# A minibinder for the elongation factor P-like protein

The target was the elongation factor P-like protein of *Citrobacter koseri*.

Target sequence: MPRANEIKKGMVLNYNGKLLIVKDIDIQSPTARGAATLYKMRFSDVRTGLKVEERFKGDDIVDTVTLSRRGVDFSYIDGNEYVFMDKEDYTPYTFTKDQIEEELLFIPEGGMPDMQVLTWDGQLLALELPQTVDLEIVETAPGIKGASASARNKPATLSTGLVIQVPEYLSAGEKIRIHIEERRYMGRAD

Starting binder: GLRRLFELALEALQRAIEKETDKNVRKALEVMYAFVQEMMNNPEISKEKRRKAVERNSAFFEKFASRHPDIGEDGEEVLELFREIIEELRQ

All structures and binding effects described here were computed predictions, not measurements.

## Binder helix 2 and the loop beside target Asp78

The first step combined Asn24Ile and Glu38Val in binder helix 2. Asn24 had grazed target Ile77, while Glu38 had rested against target Tyr90 and hydrogen-bonded to it. The pair seemed to hurt predicted binding, and the starting design remained the current lead. Ile24 only brushed the target, and Val38 lay against target Asp89 and Tyr90 without the hydrogen bond. That loss may have mattered, but the substitutions were not tested separately.

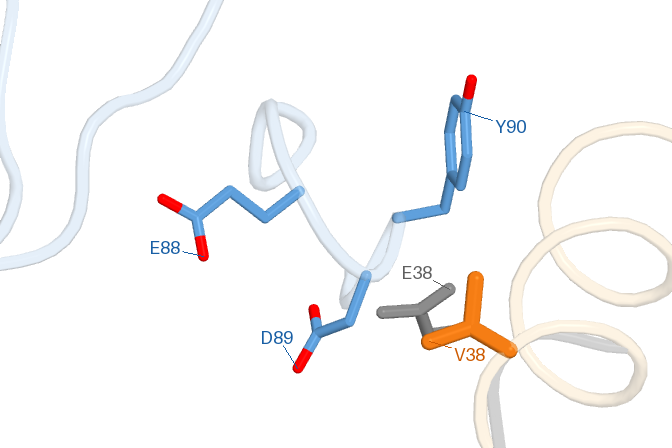
Glu38Val near target Glu88, Asp89 and Tyr90, with the old binder laid onto the new pose, the old side chain gray, the new one orange and target residues blue. Dashes in these pictures mark polar contacts in a single prediction; the text counts only contacts that most of the models share.

His68Lys changed a binder loop residue that had leaned on target Asp78 and hydrogen-bonded to it. With this substitution, the complex was predicted to be less stable. Lysine formed a salt bridge to the same aspartate, which suggested that the fit of the histidine mattered more than a positive charge.

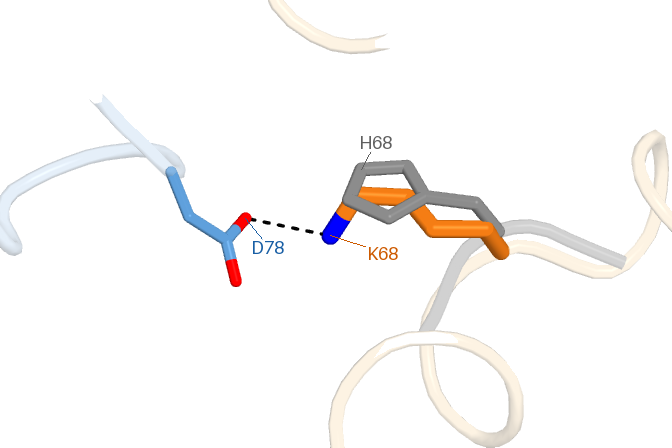
His68Lys beside target Asp78.

Val31Gly removed a helix 2 side chain that had touched target Ser75 and Tyr76. Against the current lead, predicted binding was far weaker. The variant could not be placed reliably on the target. Glycine probably gave up useful nonpolar surface and may also have loosened the helix.

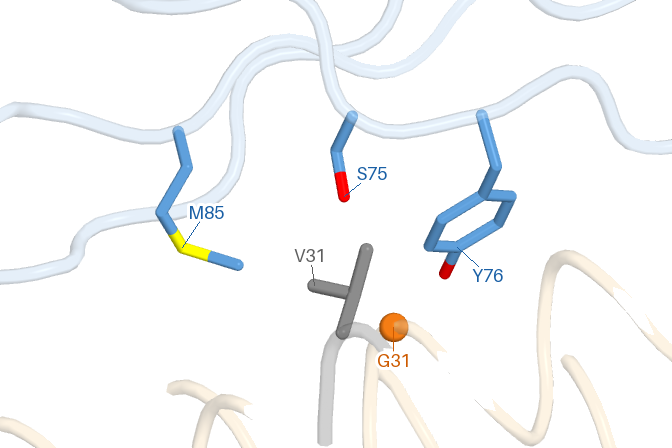
Val31Gly with target Ser75, Tyr76 and Met85.

Ala28Phe, a turn away, enlarged a residue that had sat against target Tyr76. It seemed to hurt predicted binding badly. No dependable arrangement of the complex emerged, perhaps because a site suited to a methyl group had no room for a ring.

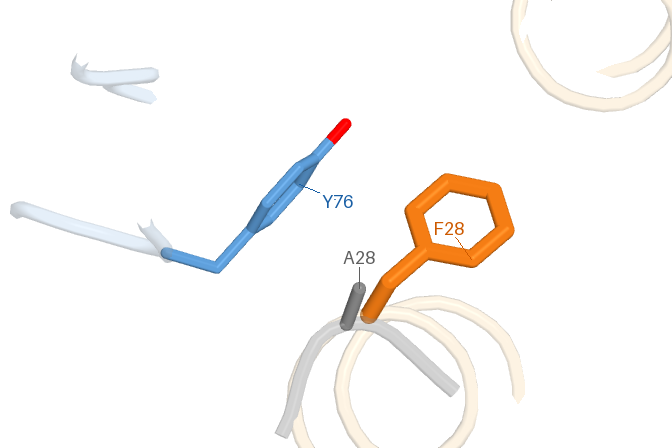
Ala28Phe beside target Tyr76.

## The target strands around Tyr76 and Met85

The next step paired Val31Phe with Phe64Leu in binder helix 3. Val31 had contacted target Ser75 and Tyr76, and Phe64 had contacted target Tyr76 and Asp78. With both substitutions, the complex was expected to be more stable, and this design became the current lead. The binder shifted: Phe31 reached target Met85 and Tyr90, Leu64 stayed on target Tyr76, and binder Asn24 and Lys27 gained hydrogen bonds to the target backbone. The new ring plausibly covered nonpolar surface better, although this step alone could not apportion credit.

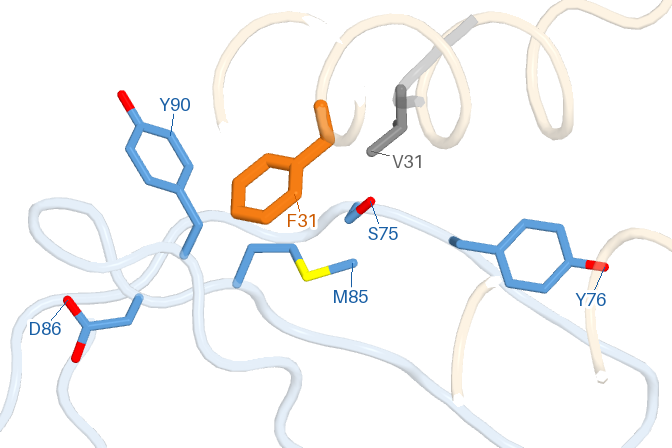
Val31Phe among target Ser75, Tyr76, Met85, Asp86 and Tyr90.

Phe31Val withdrew that ring from target Met85 and Tyr90 while retaining binder Leu64. Compared with the current lead, modelled binding was much weaker. The binder moved again, setting Val31 against target Tyr76 and losing the new backbone hydrogen bonds. The earlier gain therefore appeared to depend on Phe31.

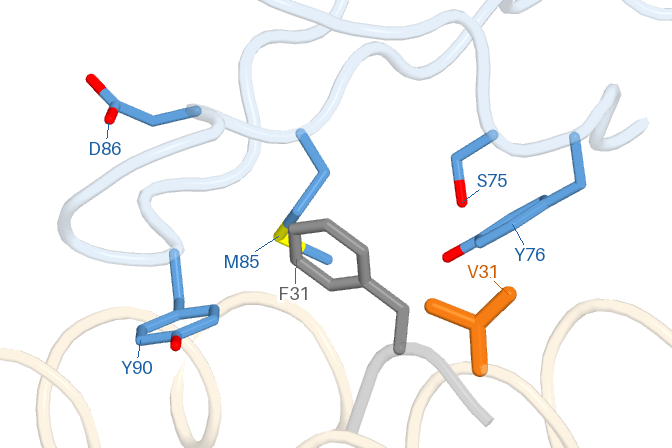
Phe31Val among target Ser75, Tyr76, Met85, Asp86 and Tyr90.

Phe60His altered a helix 3 ring that had lain across target Tyr76, Val83, Met85 and Pro92. It seemed to help predicted binding and was carried forward. His60 kept contact with target Val83 and Pro92 and hydrogen-bonded to target Tyr76. As the binder resettled, its Asn24 and Lys27 lost their bonds to the target backbone, and Lys27 formed a salt bridge with target Glu109. A smaller, polar ring may have suited the neighboring tyrosine, though the gain could also have come from the repositioning.

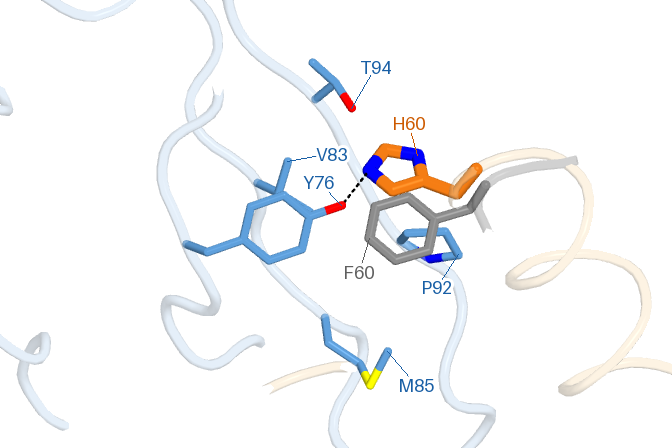
Phe60His with target Tyr76, Val83, Met85, Pro92 and Thr94.

## The target strand from Tyr90 to Pro92

Asn24Arg was then combined with Arg56Phe. Binder Asn24 had skimmed target Ile77. Arg56, in helix 3, had hydrogen-bonded to target Thr91 and the Asp89 backbone while lying along Thr91 and Pro92. With this pair, the computed complex was far less stable. Arg24 settled on target Ile77, and Phe56 preserved the packing but not the hydrogen bonds. Their loss was a possible cause, as was that of the salt bridge from binder Lys27 to target Glu109.

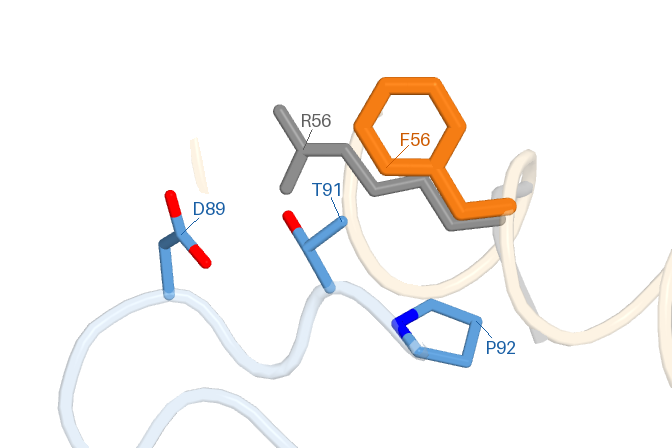
Arg56Phe beside target Asp89, Thr91 and Pro92.

Glu38Met and Asn57Gly changed binder residues that had both hydrogen-bonded to target Tyr90, with Asn57 engaging its backbone and also touching target Pro92. Relative to the current lead, predicted binding was far weaker. No trustworthy placement was found, so contacts could not explain the result, but neither replacement was chemically suited to maintaining those bonds.

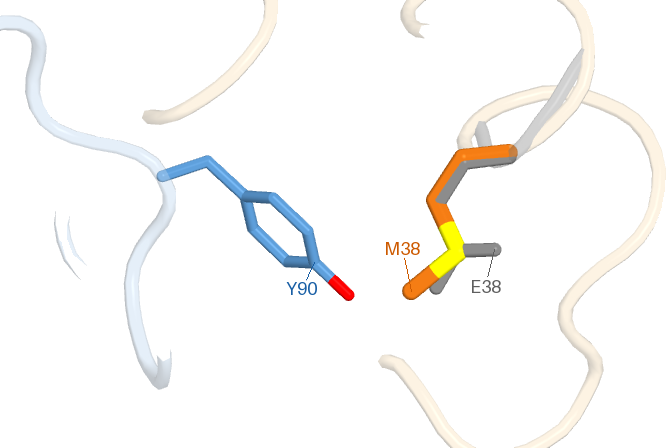
Glu38Met beside target Tyr90, with the variant laid onto the earlier design's pose.

Ala53Trp and Arg56His came together in helix 3, where Ala53 had touched target Tyr90 and Arg56 had engaged target Asp89, Thr91 and Pro92. They seemed to hurt predicted binding severely. Trp53 spread over target Glu88, Asp89 and Tyr90 and bonded to the Asp89 backbone, but His56 scarcely reached the strand. Binder Ile45 also left target Tyr90. Either the bulk of tryptophan or the short reach of histidine could have been responsible.

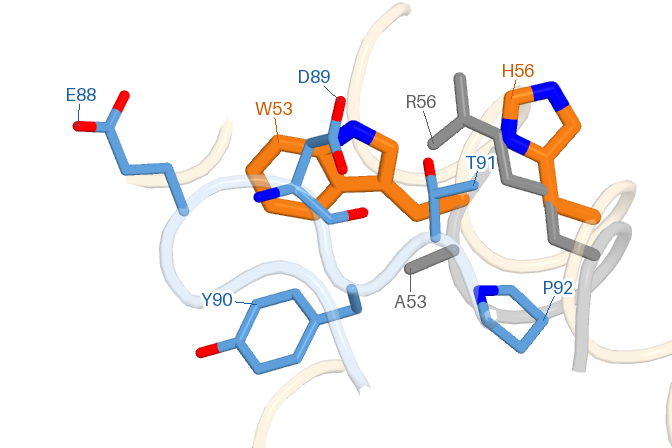
Arg56His and Ala53Trp along target Glu88, Asp89, Tyr90, Thr91 and Pro92.

## Target Tyr76 to Asp78 and the neighboring strands

His68Arg replaced the binder loop histidine that had hydrogen-bonded to target Asp78. Once the binder acquired it, the complex was predicted to be much less stable. Arginine, like lysine, made a salt bridge to that aspartate, again suggesting that a long, flexible cation could not stand in for the compact ring.

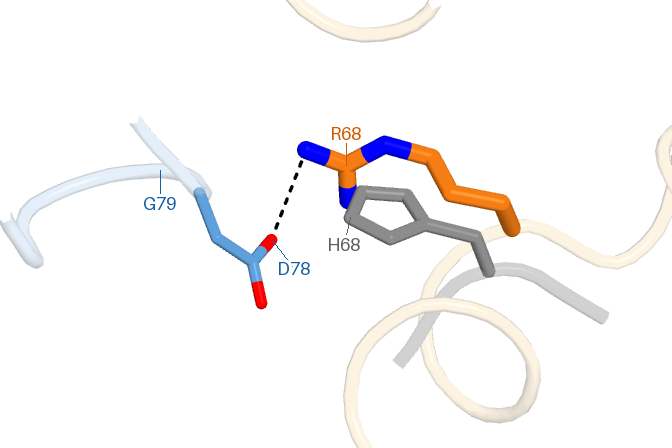
His68Arg near target Asp78 and Gly79.

The following step joined Asn24Arg to Met32Phe in helix 2. Asn24 had hardly met target Ile77, and Met32 had lacked any consistent target contact. Against the current lead, predicted binding was stronger, and both substitutions were kept. Arg24 lay against target Ile77 and Phe32 against target Tyr76, although binder His60 lost its hydrogen bond to that tyrosine. Contact between the aromatic rings was a plausible source of the gain, but the arginine may have contributed too.

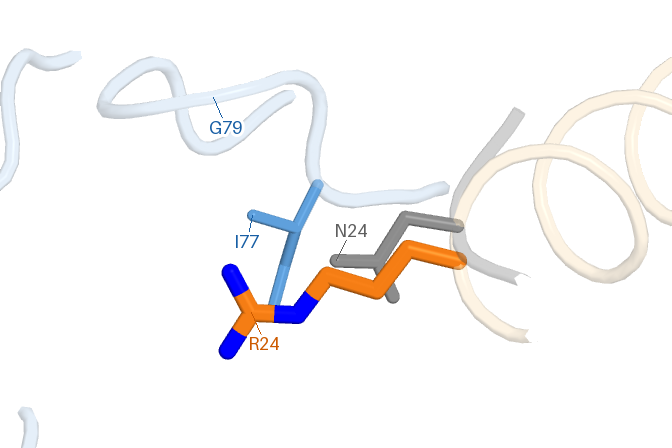
Asn24Arg near target Ile77 and Gly79.

Phe32Met and His60Phe restored starting residues where Phe32 had touched target Tyr76 and His60 target Pro92. The reversal seemed to hurt modelled binding greatly. Met32 made no lasting contact, whereas Phe60 covered target Tyr76, Val83 and Pro92. Broader packing from position 60 apparently did not compensate for what the pair removed.

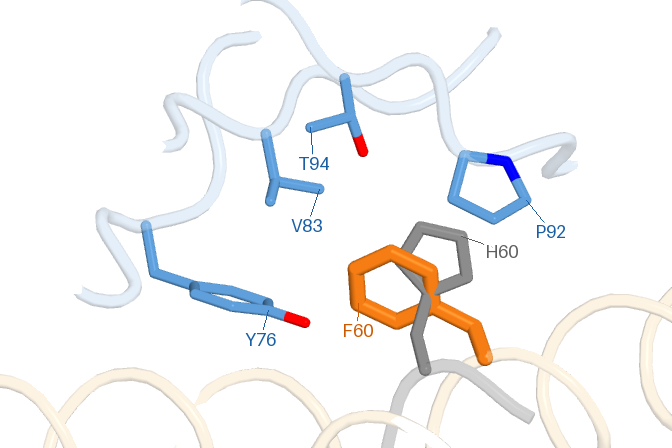
His60Phe with target Tyr76, Val83, Pro92 and Thr94.

His68Leu put a nonpolar side chain in place of the loop's hydrogen-bond partner for target Asp78. With leucine there, the complex was expected to be far less stable. Leu68 did not engage the target, the binder shifted, and salt bridges from binder Lys23 to target Glu109 and binder Arg67 to target Glu81 disappeared. The histidine may thus have helped to orient the whole binder.

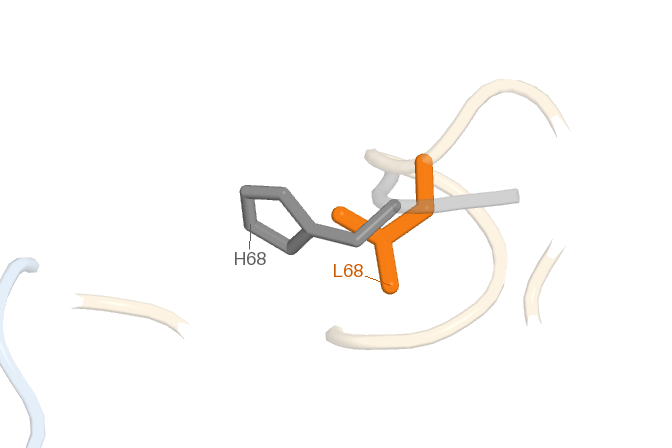
His68Leu, with the old binder laid onto the new pose and no target residue near enough to draw.

Phe32Ile exchanged the ring on target Tyr76 for a branched aliphatic group. Compared with the current lead, computed binding was weaker. Ile32 held no steady contact, although binder His60 regained its bond to the tyrosine. This single substitution suggested that position 32 needed the reach or flat face of a ring as well as hydrophobicity.

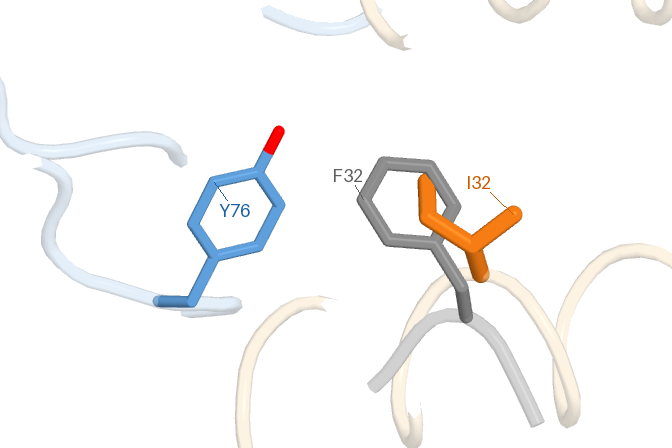
Phe32Ile beside target Tyr76.

Asn57Gly and Lys63Met changed helix 3, where Asn57 had bonded to the backbone of target Tyr90 and Lys63 had formed a salt bridge with target Glu81. Together they seemed to hurt predicted binding sharply. Neither new residue kept hold of the target. Either lost interaction could have counted, as could the flexibility of glycine within a helix.

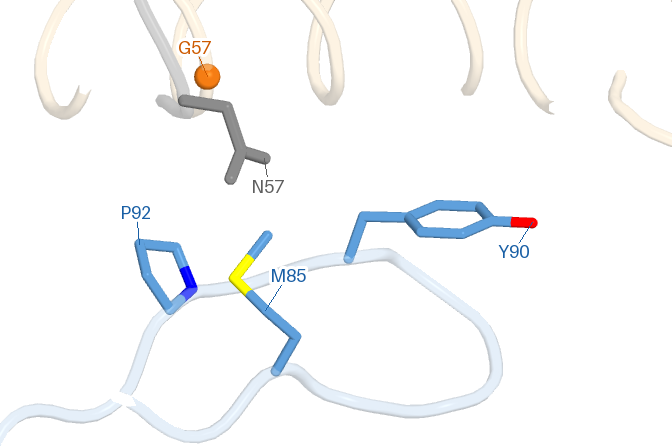
Asn57Gly with target Met85, Tyr90 and Pro92.

Phe32Gln introduced an amide where the binder ring had met target Tyr76. With this substitution, the modelled complex was much less stable. Gln32 found no regular partner on the target, probably because a flexible polar group could not reproduce the aromatic packing.

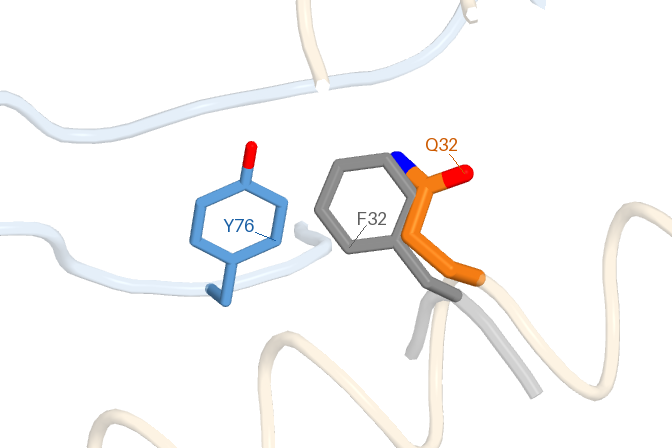
Phe32Gln beside target Tyr76.

Arg24Leu was paired with His68Tyr. Binder Arg24 had rested on target Ile77, and His68 had hydrogen-bonded to target Asp78. Against the current lead, predicted binding was far weaker. Leu24 merely brushed target Ile77, Tyr68 grazed target Asp78 and Gly79, and binder Arg67 lost its salt bridge to target Glu81. The result fitted the earlier preference for histidine, though the share due to Leu24 remained unknown.

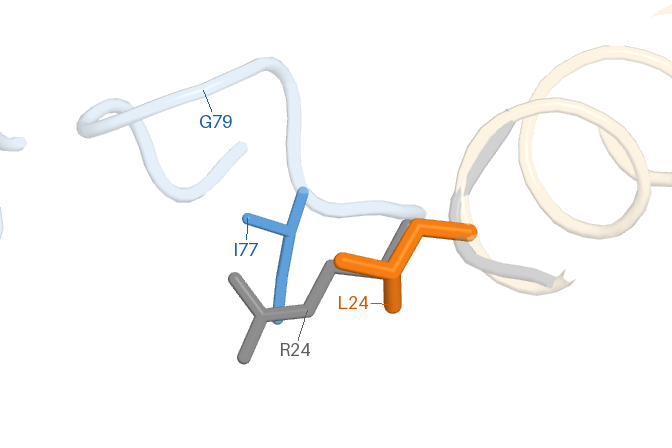
Arg24Leu near target Ile77 and Gly79.

## The interface as a whole

The best design carried Asn24Arg, Val31Phe, Met32Phe, Phe60His and Phe64Leu. It was predicted to bind far better than the start, and its interface was modelled with confidence.

Final binder: GLRRLFELALEALQRAIEKETDKRVRKALEFFYAFVQEMMNNPEISKEKRRKAVERNSAHFEKLASRHPDIGEDGEEVLELFREIIEELRQ

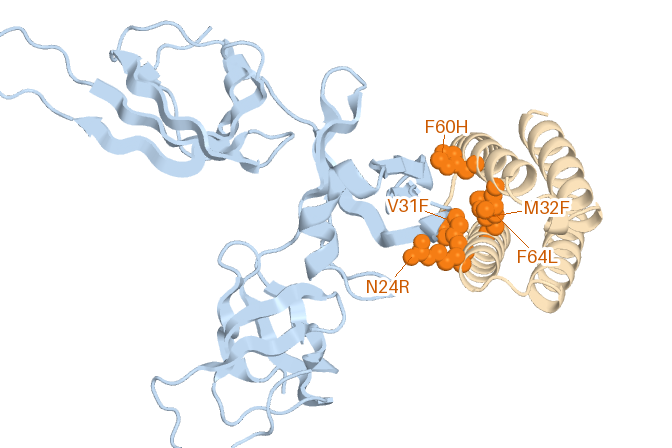
The final complex, with the target pale blue, the binder pale orange and side chains differing from the start as orange spheres.

The predictions favored aromatic side chains on binder helix 2: Phe31 over target Ser75, Tyr76 and Met85, and Phe32 against target Tyr76, with a small alanine nearby at position 28. Histidine was preferred to phenylalanine at position 60, beside target Pro92. At position 68, its hydrogen bond to target Asp78 fared better than every alternative tried. Binder Arg24 and Leu64 belonged to the best design, but their individual value was not established.

Around target Tyr90, the favored design retained packing from binder Phe35, Met39, Ile45 and Ala53, with Glu38, Arg56 and Asn57 hydrogen-bonding to that strand. Binder Lys23, Lys27, Lys63 and Arg67 paired with the target's acidic side chains. Evidence for these positions was less direct, since they were changed only in pairs or not at all.

The predictions argued against bulk at binder position 28, loss of the rings at 31 and 32, glycine in the contacting helices, and trading His68 for a longer basic residue merely to gain a salt bridge.